# Reading mutations at a minibinder's interface with a flavoprotein

The target is a flavoprotein, or possibly one domain of it. Its site combines a short strand, a helical surface, neighbouring loops and an extended C-terminal tail.

Target sequence: MPQNEREPTADSAKAVPEFGGRRLLLVNSGAVAVMHLPFWLNWISTNYPDLQIQAVVTPSAQRFVSQDALTLLTGRRAHLDRWPAQTDTGALHAQWVEWADCALVYPATLNYLGRLASGLGDSPSLLALQCAATIPIVVAPSLPPGATDNPIVQENLRRLATRPNLVVAPTQPARSATTGRRDAAGAVPVWSAIVLLERCRRALAGTGDEQVTPHRTTQPIRSA

Starting minibinder, 64 residues: MKKQSYTATTTHNGKKYKVEFYPLGKVAVIKNEDGEVVVIADADAVEVDGEVLVTLINSDVFAQ

All structures and binding effects described here come from computation rather than measurement. Each mutant carries changes to the binder and is compared with the baseline, the best design so far.

## Isoleucine in place of Gln4, leucine in place of Val29

If these mutations were the only differences from the baseline, would binding remain the same? No, it is predicted to decrease.

Gln4, in a binder loop, rests against target Ala161 and Val167 and hydrogen-bonds to the backbone of target Leu166 and Val168. Val29, in the binder's third strand, touches target Pro170. The mutant cannot be placed reliably on the target. Isoleucine's side chain cannot form glutamine's hydrogen bonds, but either mutation could be responsible.

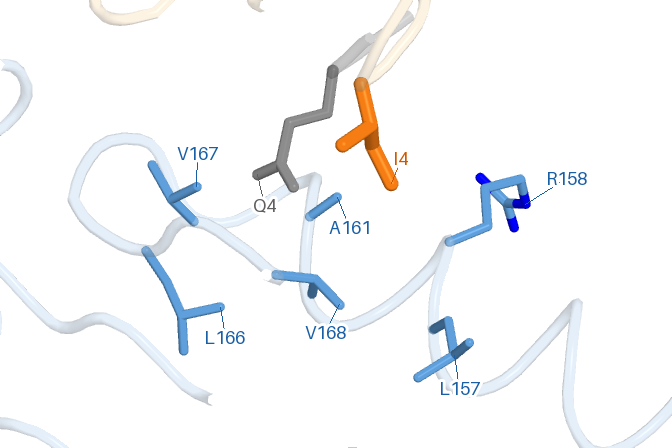
Isoleucine (orange) in place of Gln4 (gray), laid onto the earlier pose, with target residues including Ala161, Leu166, Val167 and Val168 in blue. The close-ups each come from a single predicted structure, whose polar contacts are dashed; the text follows the consensus of the predictions, so the two can differ.

## Aspartate in place of Leu53, isoleucine in place of Val61

Is this pair an upgrade over the baseline? No, it is a predicted downgrade.

Leu53, in the binder's fifth strand, lies against target Pro220 and Arg222, while binder loop residue Val61 only grazes target Pro8. The mutant's binding geometry is uncertain. A short, charged aspartate plausibly covers proline less well than leucine does, though its effect is not isolated.

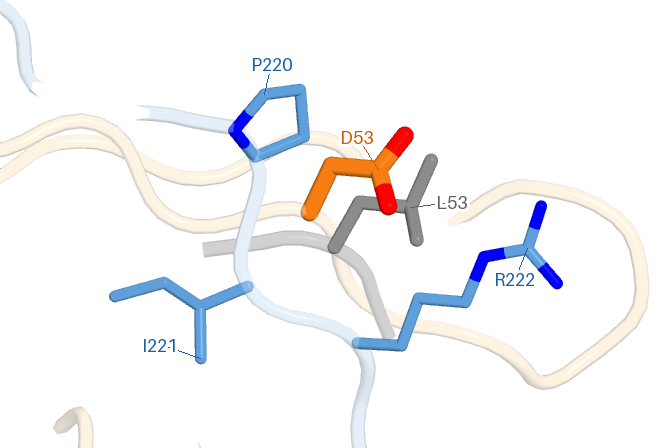
Aspartate in place of Leu53, with target Pro220, Ile221 and Arg222.

## Tryptophan in place of Tyr22

Does tryptophan here make a better binder? No, a worse one is predicted.

Tyr22, in the binder's second strand, leans on target Val167. No dependable pose emerges with tryptophan. Being aromatic is apparently not enough: the larger ring may fit poorly, or tyrosine's hydroxyl may matter.

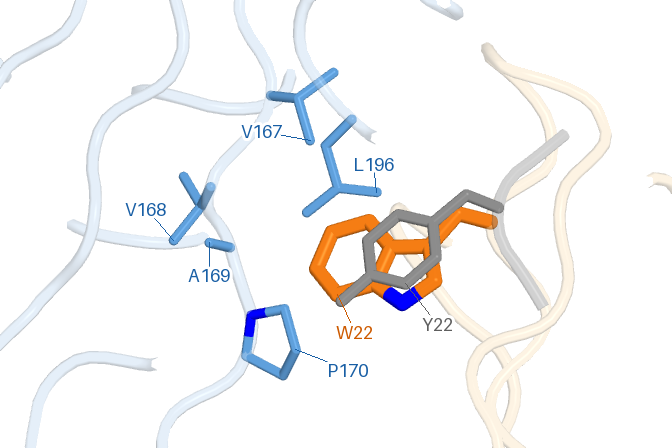
Tryptophan in place of Tyr22, laid onto the earlier pose, with target Val167, Val168, Pro170 and Leu196.

## Histidine in place of Gly35, methionine in place of Val61

Is this mutant worse at binding than the baseline? Yes, it is computed to be worse.

Both binder loop residues are peripheral: Gly35 brushes target Gln172 and Pro173, and Val61 brushes target Pro8. These faint contacts do not explain the loss, and the mutant's placement is unresolved.

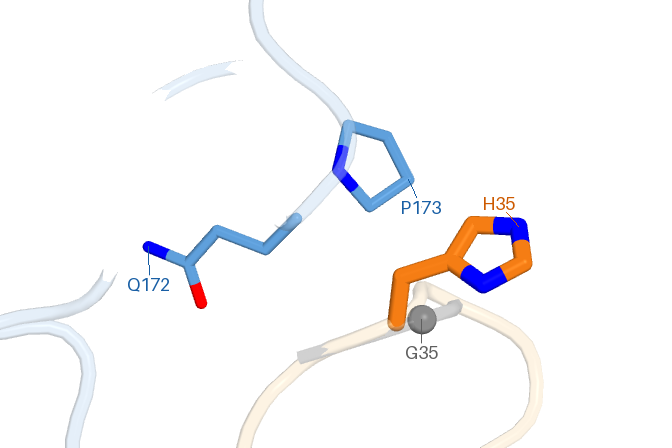
Histidine in place of Gly35, laid onto the earlier pose, with target Gln172 and Pro173.

## Threonine in place of Ala8, glutamate in place of Ile40

Do these mutations improve or worsen binding? They worsen predicted binding.

Ala8, in the binder's first strand, sits against target Ile221, Arg222 and Ser223. Ile40, in its fourth, meets the target's helical Trp191, Ser192 and Val195. The new contacts cannot be assigned with confidence. Threonine might crowd the tail, glutamate might bring charge to a largely nonpolar patch, or both.

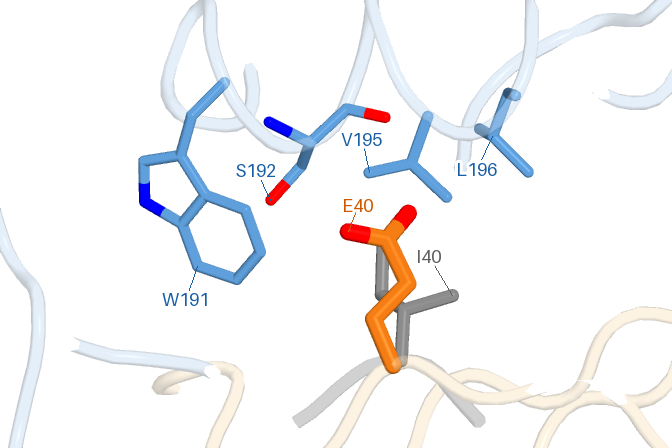
Glutamate in place of Ile40, laid onto the earlier pose, with target Trp191, Ser192 and Val195.

## Valine in place of Gln4

With valine as the only difference, would binding stay the same? No, it is expected to fall.

The mutant has no reliable pose, but this time position 4 changes alone. Valine is shorter than glutamine and lacks its amide, so losing the hydrogen bonds to target Leu166 and Val168 is a likely cause.

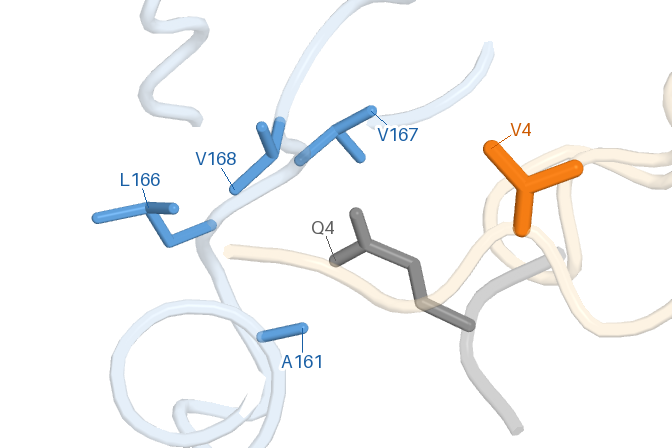
Valine in place of Gln4, laid onto the earlier pose, with target Ala161, Leu166, Val167 and Val168.

## Phenylalanine in place of Leu24

Is phenylalanine an upgrade for binding? No, it is modelled as a downgrade.

Binder loop residue Leu24 nestles against Cys200 and Ala203 on a target helix. Where phenylalanine would sit is unclear. Both side chains are hydrophobic, which suggests a problem with the ring's size or rigidity.

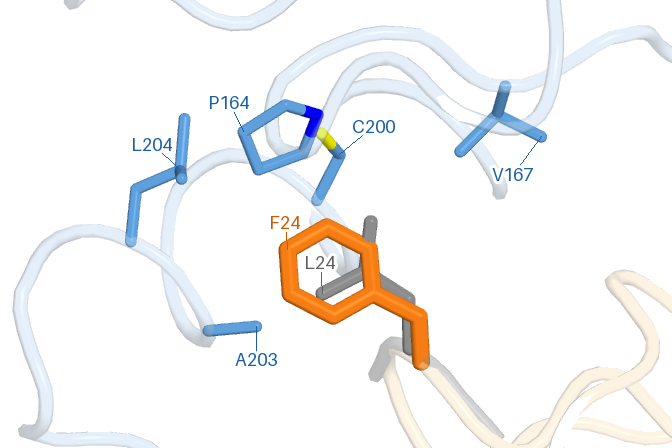
Phenylalanine in place of Leu24, with target Val167, Cys200, Ala203 and Leu204.

## Aspartate in place of Asn58

Does aspartate make this a better binder? No, predicted binding is about the same, and the starting design remains the baseline.

Asn58, in a binder loop, touches and hydrogen-bonds to target His215. Aspartate has a similar shape and can also accept hydrogen bonds, which may explain the tolerance, although the mutant's pose is too uncertain to confirm it.

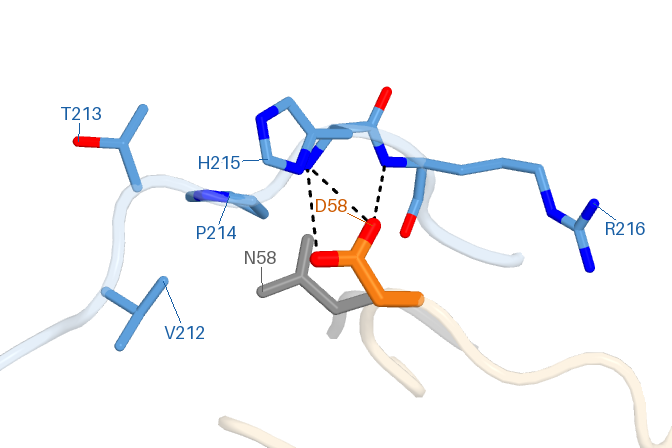
Aspartate in place of Asn58, with target Pro214, His215 and Arg216.

## Phenylalanine in place of Lys31

Is this mutant worse at binding than the baseline? No, it is predicted to be far better, and it becomes the baseline.

Lys31, in the binder's third strand, hydrogen-bonds to the backbone of target Thr171. Phenylalanine gives up that bond and settles against target Pro170. Elsewhere, binder Tyr22 gains a hydrogen bond to the backbone of target Val168 and contact with target Leu196, and binder Lys26 gains a backbone hydrogen bond to target Arg199. Binder Val19 loses contact with target Ile221.

Aromatic faces pair well with proline rings, so this contact may seat the surrounding sheet more securely.

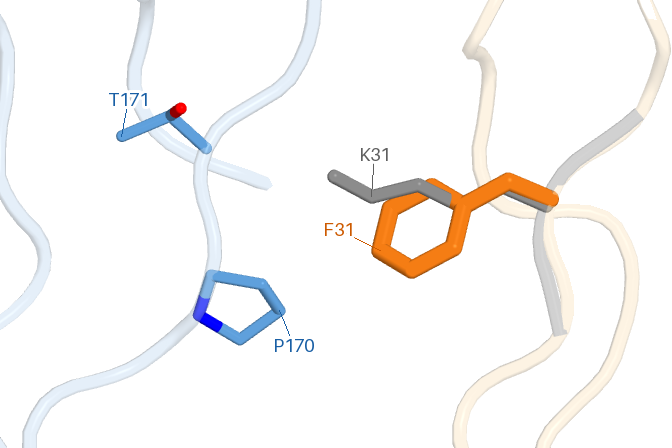
Phenylalanine in place of Lys31, with target Pro170 and Thr171.

## Tyrosine in place of Phe31

Does tyrosine improve or worsen binding? It greatly worsens computed binding.

Binder Phe31 rests on target Pro170, whereas the tyrosine mutant finds no trustworthy placement. The only addition is a hydroxyl, which may lack room or be buried without a hydrogen-bond partner.

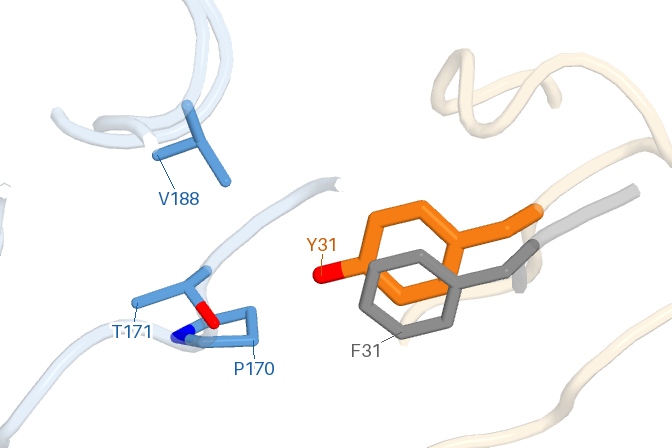
Tyrosine in place of Phe31, with target Pro170, Thr171 and Val188.

## Methionine in place of Gln4

If methionine were the only change, would binding hold steady? No, it is predicted to drop sharply.

In this baseline, binder Gln4 hydrogen-bonds to the backbone of target Ala161, Leu166 and Val168. Methionine's contacts remain undetermined. It roughly matches glutamine's reach, yet fares poorly like isoleucine and valine, pointing to the missing amide as their shared problem.

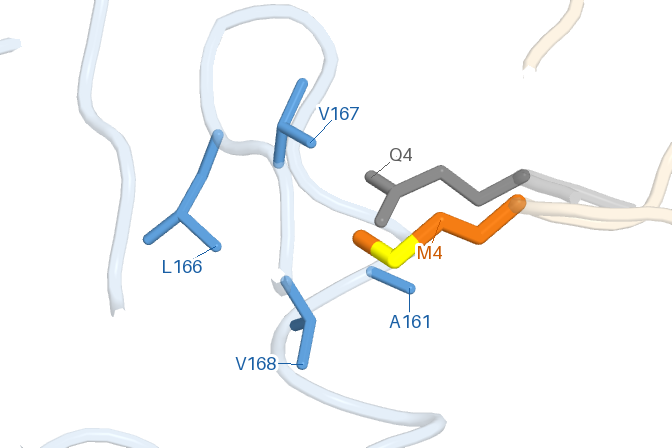
Methionine in place of Gln4, laid onto the earlier pose, with target Ala161, Leu166, Val167 and Val168.

## Leucine in place of Gly25, isoleucine in place of Val54

Is this pair an upgrade over the baseline? Yes, it is a predicted upgrade, and both mutations are carried forward.

In a binder loop, Leu25 keeps glycine's backbone hydrogen bond to target Arg199 and adds packing against target Val167, Arg199 and Cys200. In the binder's fifth strand, Ile54 keeps valine's backbone pairing with target Ile221 and now also presses against that residue. Meanwhile, binder Ala8 loses contact with target Ile221, and binder Leu24 with target Cys200 and Ala203.

The added nonpolar packing probably outweighs these losses, but neither mutation can be credited alone.

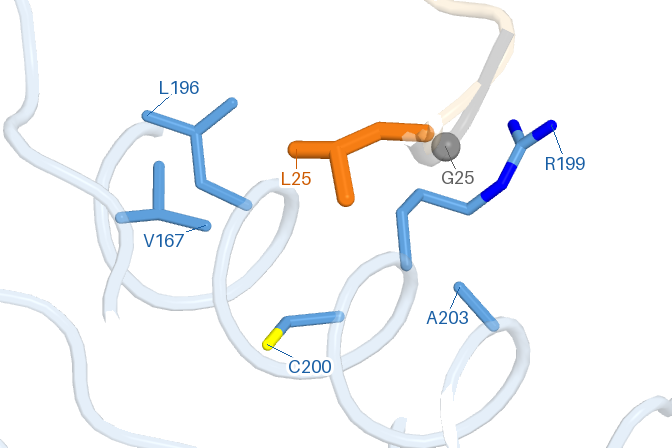
Leucine in place of Gly25, with target Val167, Arg199 and Cys200.

## Asparagine in place of Glu36, glutamine in place of Asn58

Do these mutations make a better binder? No, modelled binding is much the same, so neither is kept.

In this baseline, binder Glu36 only skims target Gln172, and asparagine skims target Gln172 and Arg182. Either amide at binder position 58 just reaches target Thr217. Binder Val52 loses a backbone hydrogen bond to target Ser223. Both mutated loop positions seem too lightly engaged to matter much here.

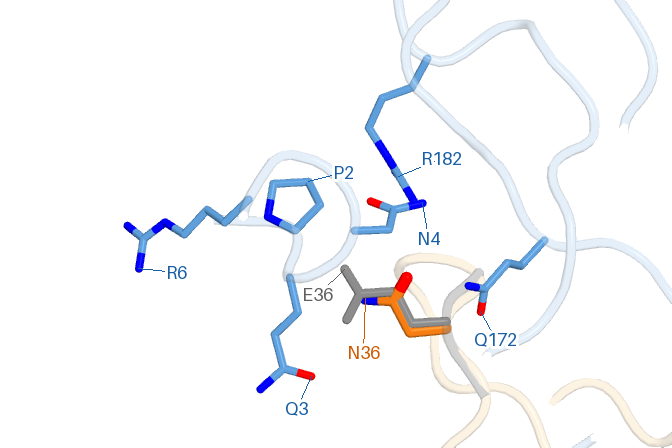
Asparagine in place of Glu36, with target residues including Gln172 and Arg182.

## Lysine in place of Asp60

Is the lysine mutant worse at binding? No, the two are predicted to be comparable, and the baseline stands.

Neither side chain at this binder loop position makes lasting contact with the target, which may be why reversing the charge is tolerated. Binder Thr55 gains contact with target Thr217, and binder Leu56 and Asn58 gain hydrogen bonds to the backbone of target Thr218 and His215, respectively. Extra contacts evidently need not improve a prediction.

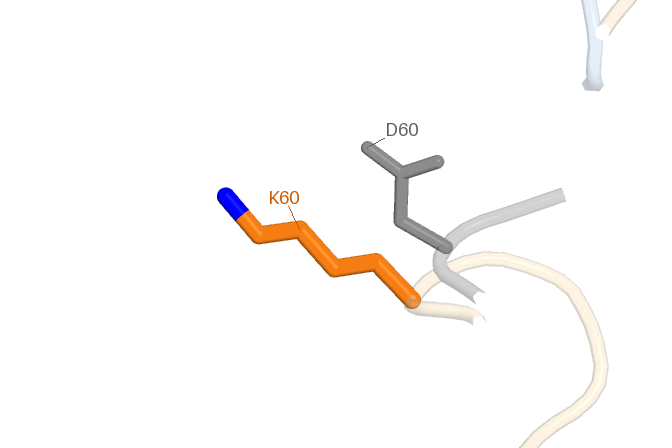
Lysine in place of Asp60, with no target residue close enough to be drawn.

## Glutamate in place of Val39

Does glutamate here improve or worsen binding? It improves predicted binding, and the mutation is kept.

At this position in the binder's fourth strand, valine and glutamate alike only graze target Trp191, so local contacts do not explain the gain. Elsewhere, binder Asp42 and Thr55 pick up contacts with target Val212 and Thr217, respectively, and binder Leu56 pairs backbones with target Thr218. The effect may be indirect, although the Thr55 and Leu56 contacts also appear, without benefit, with lysine in place of Asp60.

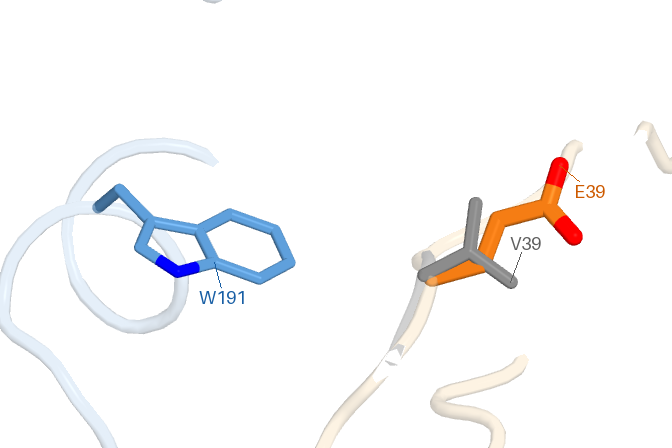
Glutamate in place of Val39, with target Trp191.

## Leu25, Phe31, Glu39 and Ile54 together

The best design overall carries these four mutations. It is predicted to bind far better than the start, and its interface is modelled with confidence.

Final sequence: MKKQSYTATTTHNGKKYKVEFYPLLKVAVIFNEDGEVVEIADADAVEVDGEVLITLINSDVFAQ

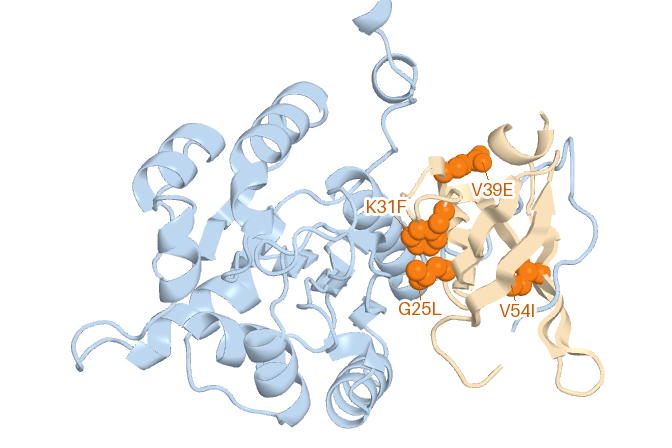
The whole final complex, with the target pale blue, the binder pale orange and side chains that differ from the start as orange spheres.

## What this target wants from a binder

Around the target's strand, the predictions favor an amide at binder position 4 and tyrosine at 22, both hydrogen-bonding to target backbone, and phenylalanine at 31 against target Pro170.

On the helical surface, the favored design places hydrophobic side chains at binder positions 25 and 40, with binder Asp42 forming a salt bridge to target Arg199. It holds the target's tail by backbone pairing through binder Thr7, Val52, Ile54 and Leu56. Binder Leu25 and Ile54 are supported only as a pair, and Glu39 is favored for unclear reasons.

In the binder, the predictions disfavor nonpolar replacements for Gln4, tryptophan at 22, phenylalanine at 24 and tyrosine at 31. Acidic residues at the packing positions 40 and 53 also look best avoided, though each is tested only alongside another mutation.